Mutating a nanobody against Thermoplasmata RnhA

A methionine on a helix of RnhA, a protein from Thermoplasmata, marks the target site: several side chains of the starting nanobody gather around it. Every structure and outcome here is computed, and no binding has been measured.

Target sequence: MYQIFSDGGSRGNPGPSAYAIVVTKDDKVIFKGSEYLGINTNNYAEYRGLIAGLTKAIELKAENVDFIMDSQLVIKQMNGEYKVKAENIKNLYLDAKALSSMIPNIRFRNVRRTEMLIPMADALLNIELDNHQ

Starting binder: EVQLVESGGGLVQPGRSLTLSCAASGFTISGWLLGWYRQAPGKQRELVAAIYDDFIKYADSVKGRFTISRDNAKNSIYLQMNSLRPEDTALYYCAAFDLRRGPPFYWGQGTQVTVSS

Predicted starting complex, target first:
């Protein structure tokens, strides 16, 4: 059982942006990653984190994935509850949907920022942003 | 420049076979995620088959009837479609994703497959 925790954000909206992911297998952290994205919106960064997590799951050949974010908007869009209208976000959404179809059993859940391993992803995100001016 | 060019679509009767081809240029397909997706009118684009490294995934609706294959020497992937059904009617897209770089997914322009009496 894999869990993927993803957090993305910017300082300003738009502003300097990044994402971070934390991956666990059987409750053990097996991967941490982050990337600076330049000047972008919060939602853009959240989607880039989503895509990075899905990409890692495919590389690991994961069959059962619990994908966790603190973004209710992104989670509801991935679950088909909200539509995606912004053009730059629409392409990232379609990429995420295409990647997620490769994973046999995947579930998308939002949790509060303080729950589970979201705080670890948030810390990595802030370190990434602090390292870039 | 990454390009994907599909061919082999057409009109066929139920129970017949078709082979789709996708020629890639601008990158070497080894190490990439490659696949076939399809979209019927009024429906969302859905996975048909994909290949990454030694891993192959099929949609449940085509398992046992369709076979994806890869020819690294020709920088191409194929979809052998046997026992075609009317519900297989769709625009079929070749797709590629560089797992090391991330976005974007690359898509061909699609080739139409129509299964009808």
């Amino acid at each position: 059982m894999y869990q993927i925790f993803s957090d993305g954000g910017s300082r300003g909206n738009p502003g300097p942006s990044a994402y971070a992911i934390v991956v666990t297998k059987d409750d053990k952290v097996i991967f941490k990653g982050s990337e600076y994205l330049g000047i972008n919106t919060n939602n853009y960064a959240e989607y880039r984190g989503l895509i990075a997590g899905l990409t890692k799951a495919i590389e690991l050949k994961a069959e059962n994935v619990d994908f966790i974010m603190d973004s209710q908007l992104v989670i509801k869009q991935m679950n088909g509850e909200y539509k995606v209208k912004a053009e730059n976000i629409k392409n990232l959404y379609l990429d995420a949907k295409a990647l997620s179809s490769m994973i046999p059993n995947i579930r998308f859940r939002n949790v509060r920022r303080t729950e589970m391993l979201i705080p670890m992803a948030d810390a990595l995100l802030n370190i990434e942003l602090d390292n870039h001016q | 420049e990454v390009q994907l060019v599909e061919s082999g679509g057409g009109l066929v009767q139920p129970g017949r076979s078709l082979t789709l081809s996708c020629a890639a240029s601008g990158f070497t397909i080894s190490g990439w995620l490659l696949g076939w997706y399809r979209q019927a009118p009024g429906k969302q684009r859905e996975l048909v088959a994909a290949i990454y490294d030694d891993f192959i995934k099929y949609a449940d609706s085509v398992k046992g009837r369709f076979t994806i294959s890869r020819d690294n020497a020709k920088n191409s992937i194929y979809l052998q479609m046997n026992s075609l059904r009317p519900e297989d009617t769709a625009l079929y897209y070749c797709a590629a994703f560089d797992l090391r770089r991330g976005p974007p997914f690359y898509w061909g322009q699609g080739t139409q497959v129509t299964v009808s009496s």

Numbering is sequential along each chain, not by an antibody scheme. That methionine, target M102, touches binder L33 in CDR1, framework L47, and A50, F55 and K57 in CDR2. Each variant is compared with the parent, the best design so far.

Problem. Is the F55R/K57R variant predicted to bind more strongly?

Solution. Yes, it appears stronger and becomes the parent. R55 trades target M102 for packing on K61 and a salt bridge to E63. R57 keeps target M102, reaches P104 and hydrogen-bonds to the S101 backbone. The new polar contacts may help, though neither mutation is isolated.

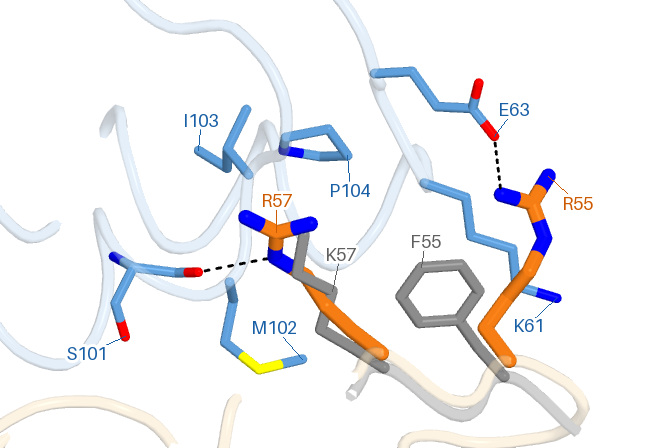
F55R and K57R near target K61, E63, S101, M102 and P104, with old side chains gray, new ones orange and target residues blue. In every panel, a dashed line is a polar contact in that particular model; some don't hold up in repeat predictions, and the text doesn't count them.

Problem. Is L33Y/F105Y expected to increase affinity?

Solution. No, a large decrease is expected. In the parent, L33 touches target M102, and F105 in CDR3 lies against target D95, A98 and L99. The variant cannot be placed reliably, so crowding or a buried hydroxyl is only a guess.

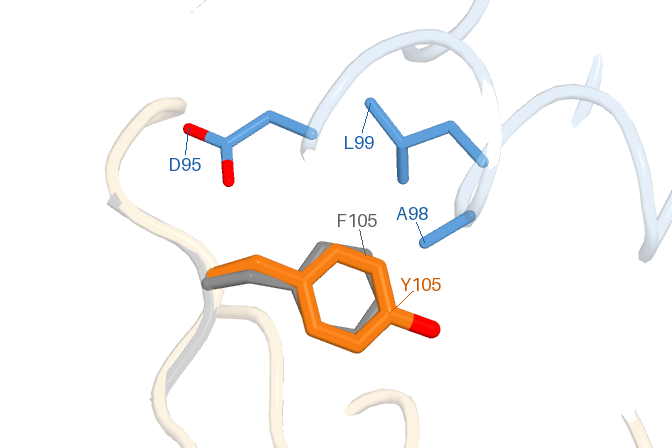
F105Y beside target D95, A98 and L99.

Problem. Does Y52R undermine the parent's predicted binding?

Solution. Yes, it undermines it. This CDR2 position keeps target I58, loses E59 and brings a positive charge near K61. Binder D53 and D54 lose their salt bridges to that lysine, suggesting that repulsion disturbs the loop.

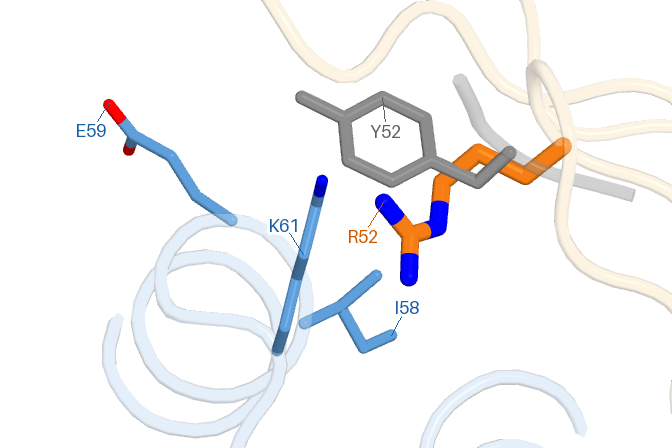
Y52R beside target I58, E59 and K61.

Problem. Does R57S/R101V leave the target more firmly bound in the model?

Solution. No, less firmly. Serine keeps the hydrogen bond to the target S101 backbone but loses packing on target M102 and P104. Binder position 101, in CDR3, has no lasting contact either way, so the shorter reach at 57 is the likelier cause.

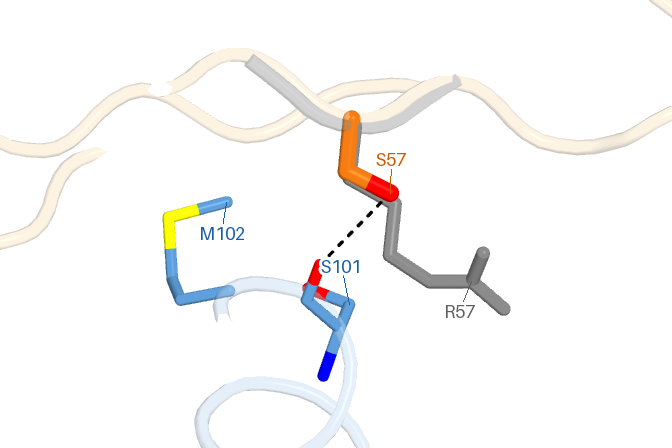
R57S near target S101 and M102, with the old binder overlaid on the new pose.

Problem. Is the L99Y variant predicted to bind more strongly?

Solution. No, it appears comparable, and the parent stays. This CDR3 side chain shifts from target T55 and I58 to I58 and E59. Added packing elsewhere may offset the lost salt bridge between binder D54 and target K61.

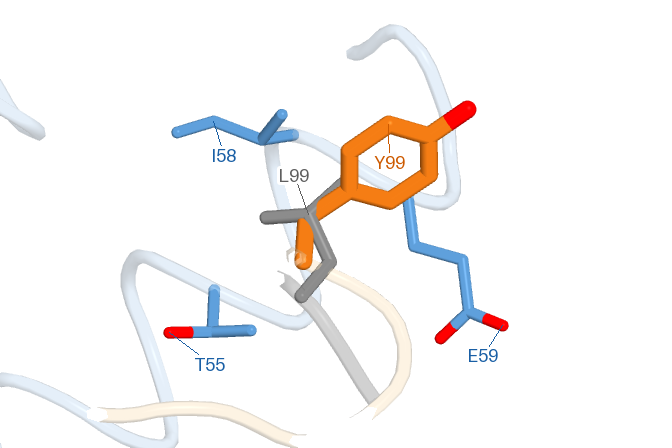
L99Y beside target T55, I58 and E59.

Problem. Is R55F/L99Q expected to increase affinity?

Solution. Yes, an increase is expected, and both mutations carry forward. F55 keeps target K61 without the E63 salt bridge, while Q99 only grazes target T55 and E59, giving up leucine's packing. The gain may lie elsewhere: binder L33, P103 and F105 now reach target I58, L92 and M102, respectively.

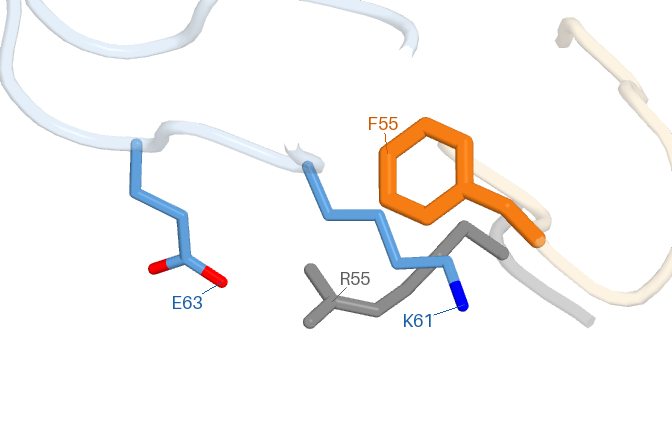
R55F beside target K61 and E63.

Problem. Does F55N/F105Y undermine the parent's predicted binding?

Solution. Yes, severely. N55 still touches target K61. Y105 retains target D95, A98 and L99 but loses M102. A hydroxyl may suit this largely nonpolar patch poorly, as the earlier F105Y variant also suggests, but both carry a second mutation.

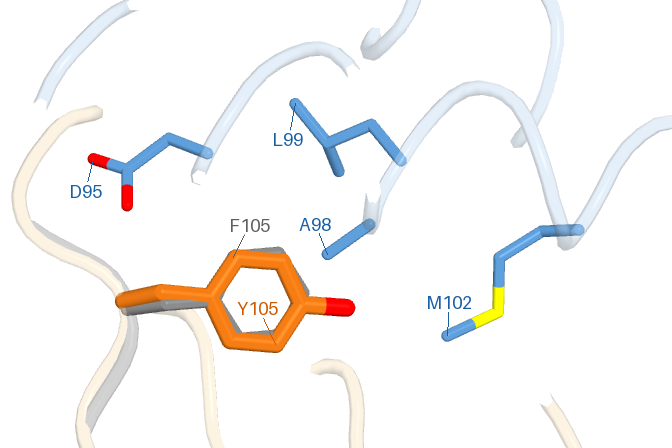
F105Y beside target D95, A98, L99 and M102.

Problem. Does P104H give a firmer modelled hold on the target?

Solution. No, a much weaker one. The CDR3 proline only brushes target D95, whereas histidine hydrogen-bonds to it and also lies against L92. These added contacts do not explain the loss; proline's rigid ring may be shaping the loop.

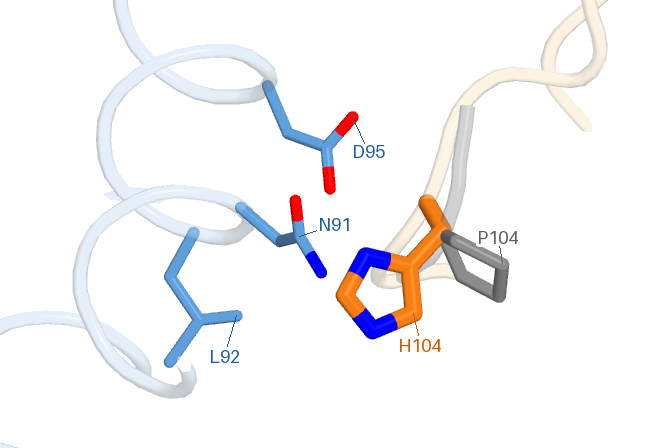
P104H beside target N91, L92 and D95.

Problem. Is the F97N/F105R variant predicted to bind more strongly?

Solution. No, it appears far weaker. Both CDR3 phenylalanines cover target L99 in the parent, and the variant finds no dependable binding position. Polar replacements probably dismantle this hydrophobic cluster.

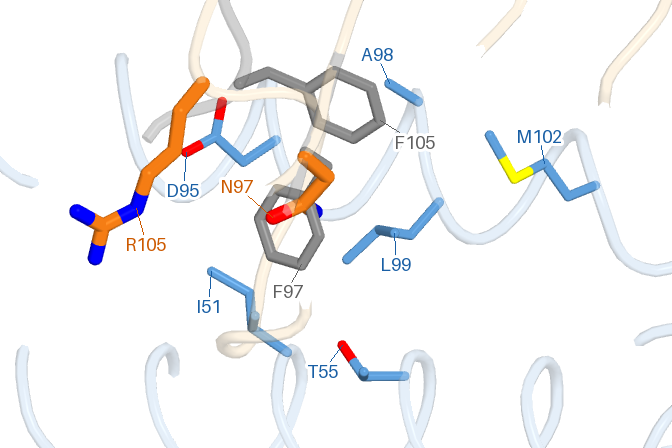
F97N and F105R overlaid on the earlier pose, near target T55, D95, A98, L99 and M102.

Problem. Is P104G expected to increase affinity?

Solution. No, a large drop is expected. Glycine skims target D95 just as proline does, and contacts gained elsewhere leave the drop unexplained. With both a larger and a smaller replacement faring badly, backbone restraint looks like proline's contribution.

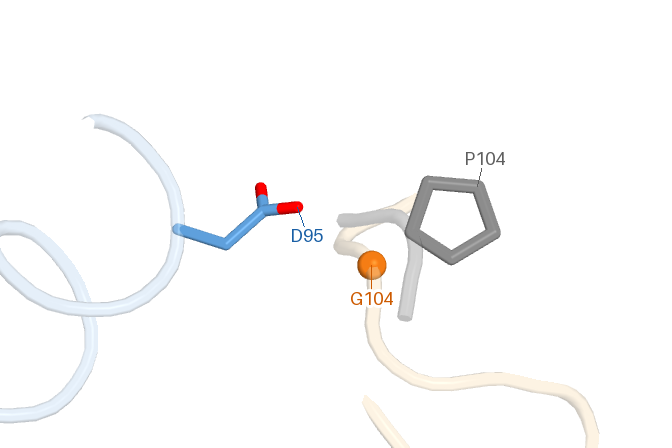
P104G beside target D95.

Problem. Does Y52N/R57Y undermine the parent's computed binding?

Solution. Yes, greatly. The parent's Y52 rests on target E59 and its R57 on target P104. The variant's placement is too uncertain to compare contacts, though losing a ring at 52 or a flexible cation at 57 could matter.

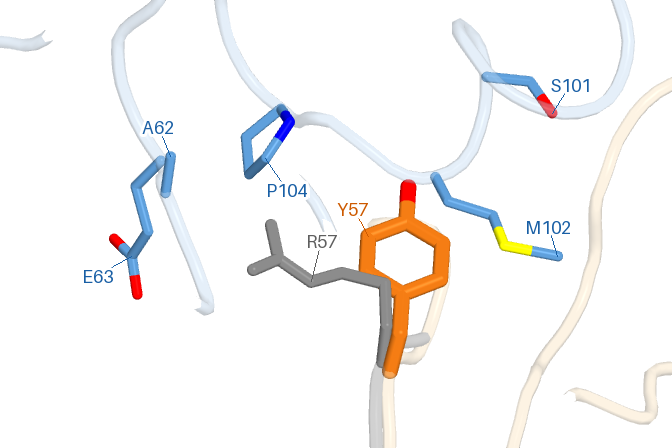
R57Y overlaid on the earlier pose, near target E63, S101, M102 and P104.

Problem. Does R57Y/P103F leave the target more firmly bound in the model?

Solution. No, far less firmly. The parent's R57 meets target P104, while P103 in CDR3 nestles against target R48, I51 and L92. No trustworthy complex emerges, perhaps because an aromatic ring fits poorly at one or both places.

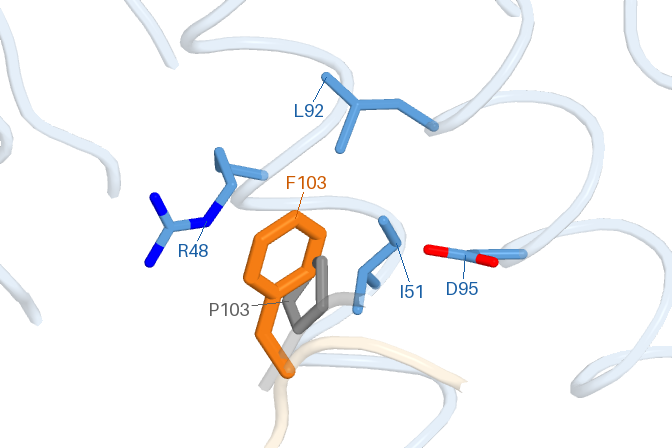
P103F beside target R48, I51, L92 and D95.

Problem. Is the F55V variant predicted to bind more strongly?

Solution. Yes, it appears stronger and becomes the parent. Valine lies against target K61 as phenylalanine does, so the contacts do not explain the gain. A compact nonpolar group may fit the lysine's hydrocarbon stem more easily.

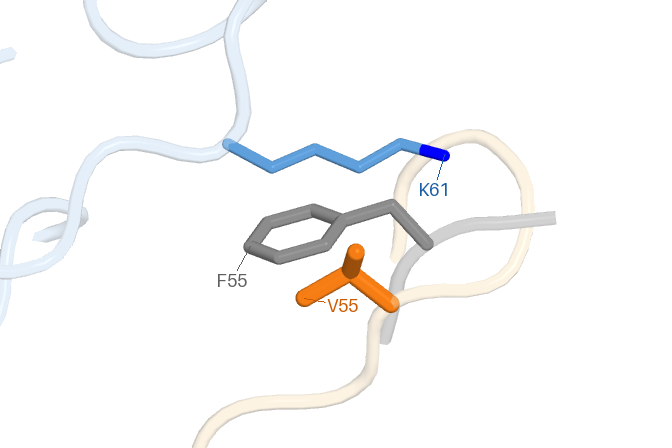
F55V beside target K61.

Problem. Is V55R/R57K expected to increase affinity?

Solution. No, a steep decrease is expected. R55 adds a hydrogen bond to the target K61 backbone. At 57, the parent's arginine pairs with target E63, bonds to the M102 backbone and touches P104; lysine instead bonds to the S101 backbone and touches M102. Arginine's broad charged head may matter there, though R55 could share the blame.

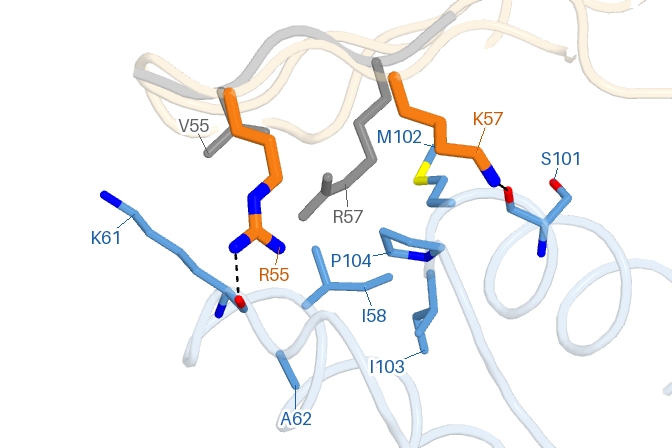
V55R and R57K near target K61, S101, M102 and P104.

Problem. Does A50M undermine the parent's predicted binding?

Solution. Yes, badly. Alanine's methyl group sits directly against target M102, and the variant has no convincing docked arrangement. There is probably no room for a longer side chain.

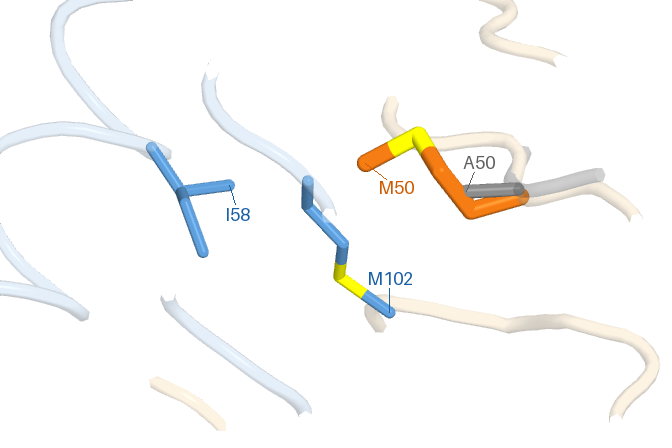
A50M beside target I58 and M102.

Problem. Does Y52S/R57Y give a firmer modelled hold on the target?

Solution. No, a much looser one. S52 loses target I58, and Y57 exchanges arginine's salt bridge and hydrogen bond for glancing contact with target S101 and M102. Binder D54 also loses its bridge to target K61, suggesting a wider loosening of CDR2.

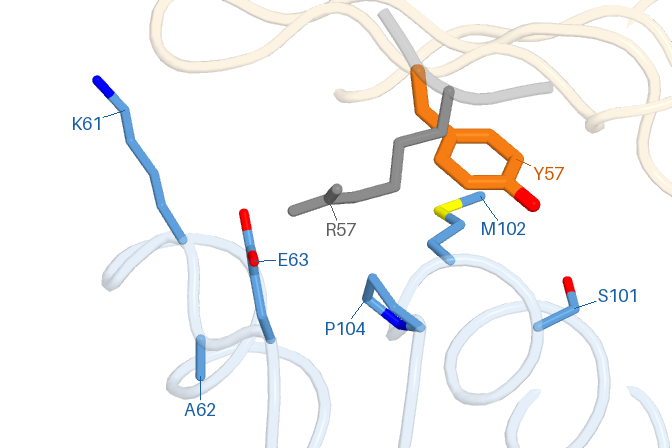
R57Y near target E63, S101, M102 and P104.

Problem. Is the Y52I/F97W variant predicted to bind more strongly?

Solution. No, it appears much weaker. I52 loses target I58, while W97 keeps target L99, adds I51 and D95, and hydrogen-bonds to T55. The missing tyrosine may outweigh those gains, or tryptophan may be too bulky.

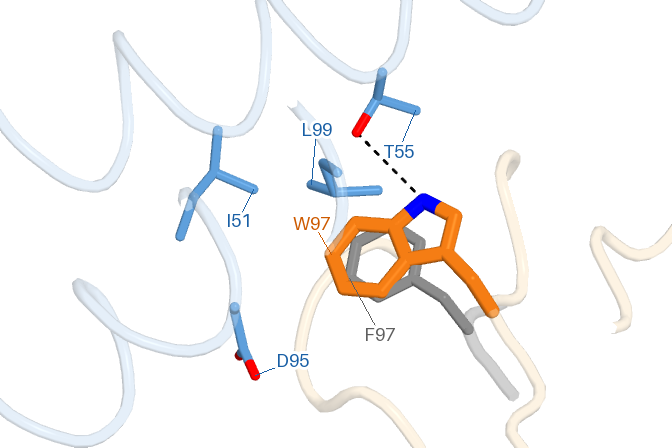
F97W beside target I51, T55, D95 and L99.

The best design overall carries F55V, K57R and L99Q, and its predicted binding is far better than that of the starting nanobody.

Final binder: EVQLVESGGGLVQPGRSLTLSCAASGFTISGWLLGWYRQAPGKQRELVAAIYDDVIRYADSVKGRFTISRDNAKNSIYLQMNSLRPEDTALYYCAAFDQRRGPPFYWGQGTQVTVSS

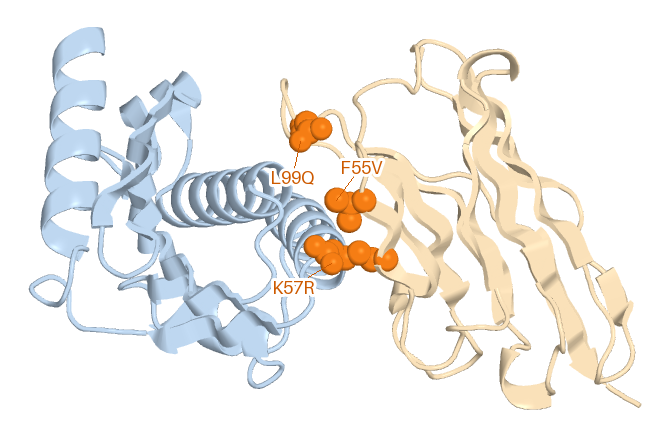
The final complex, with the target pale blue, the binder pale orange and the side chains from F55V, K57R and L99Q as orange spheres.

The predictions favor a nonpolar cover over target A98, L99 and M102, formed by binder L33, a small A50, and phenylalanines at 97 and 105, with framework Y37 and W107 alongside. At the charged edge, they favor binder D54 and a compact V55 against target K61, and arginine at 57 reaching target E63. Binder Y52 rests on target I58, P103 fits against target R48, I51 and L92, and binder P104 probably braces CDR3.

They disfavor bulk at binder position 50, positive charge at 52 and replacing proline at 104. Less certainly, because the mutations come in pairs, they also disfavor more polar side chains at 97 and 105, and giving up the ring at 52 or the arginine at 57.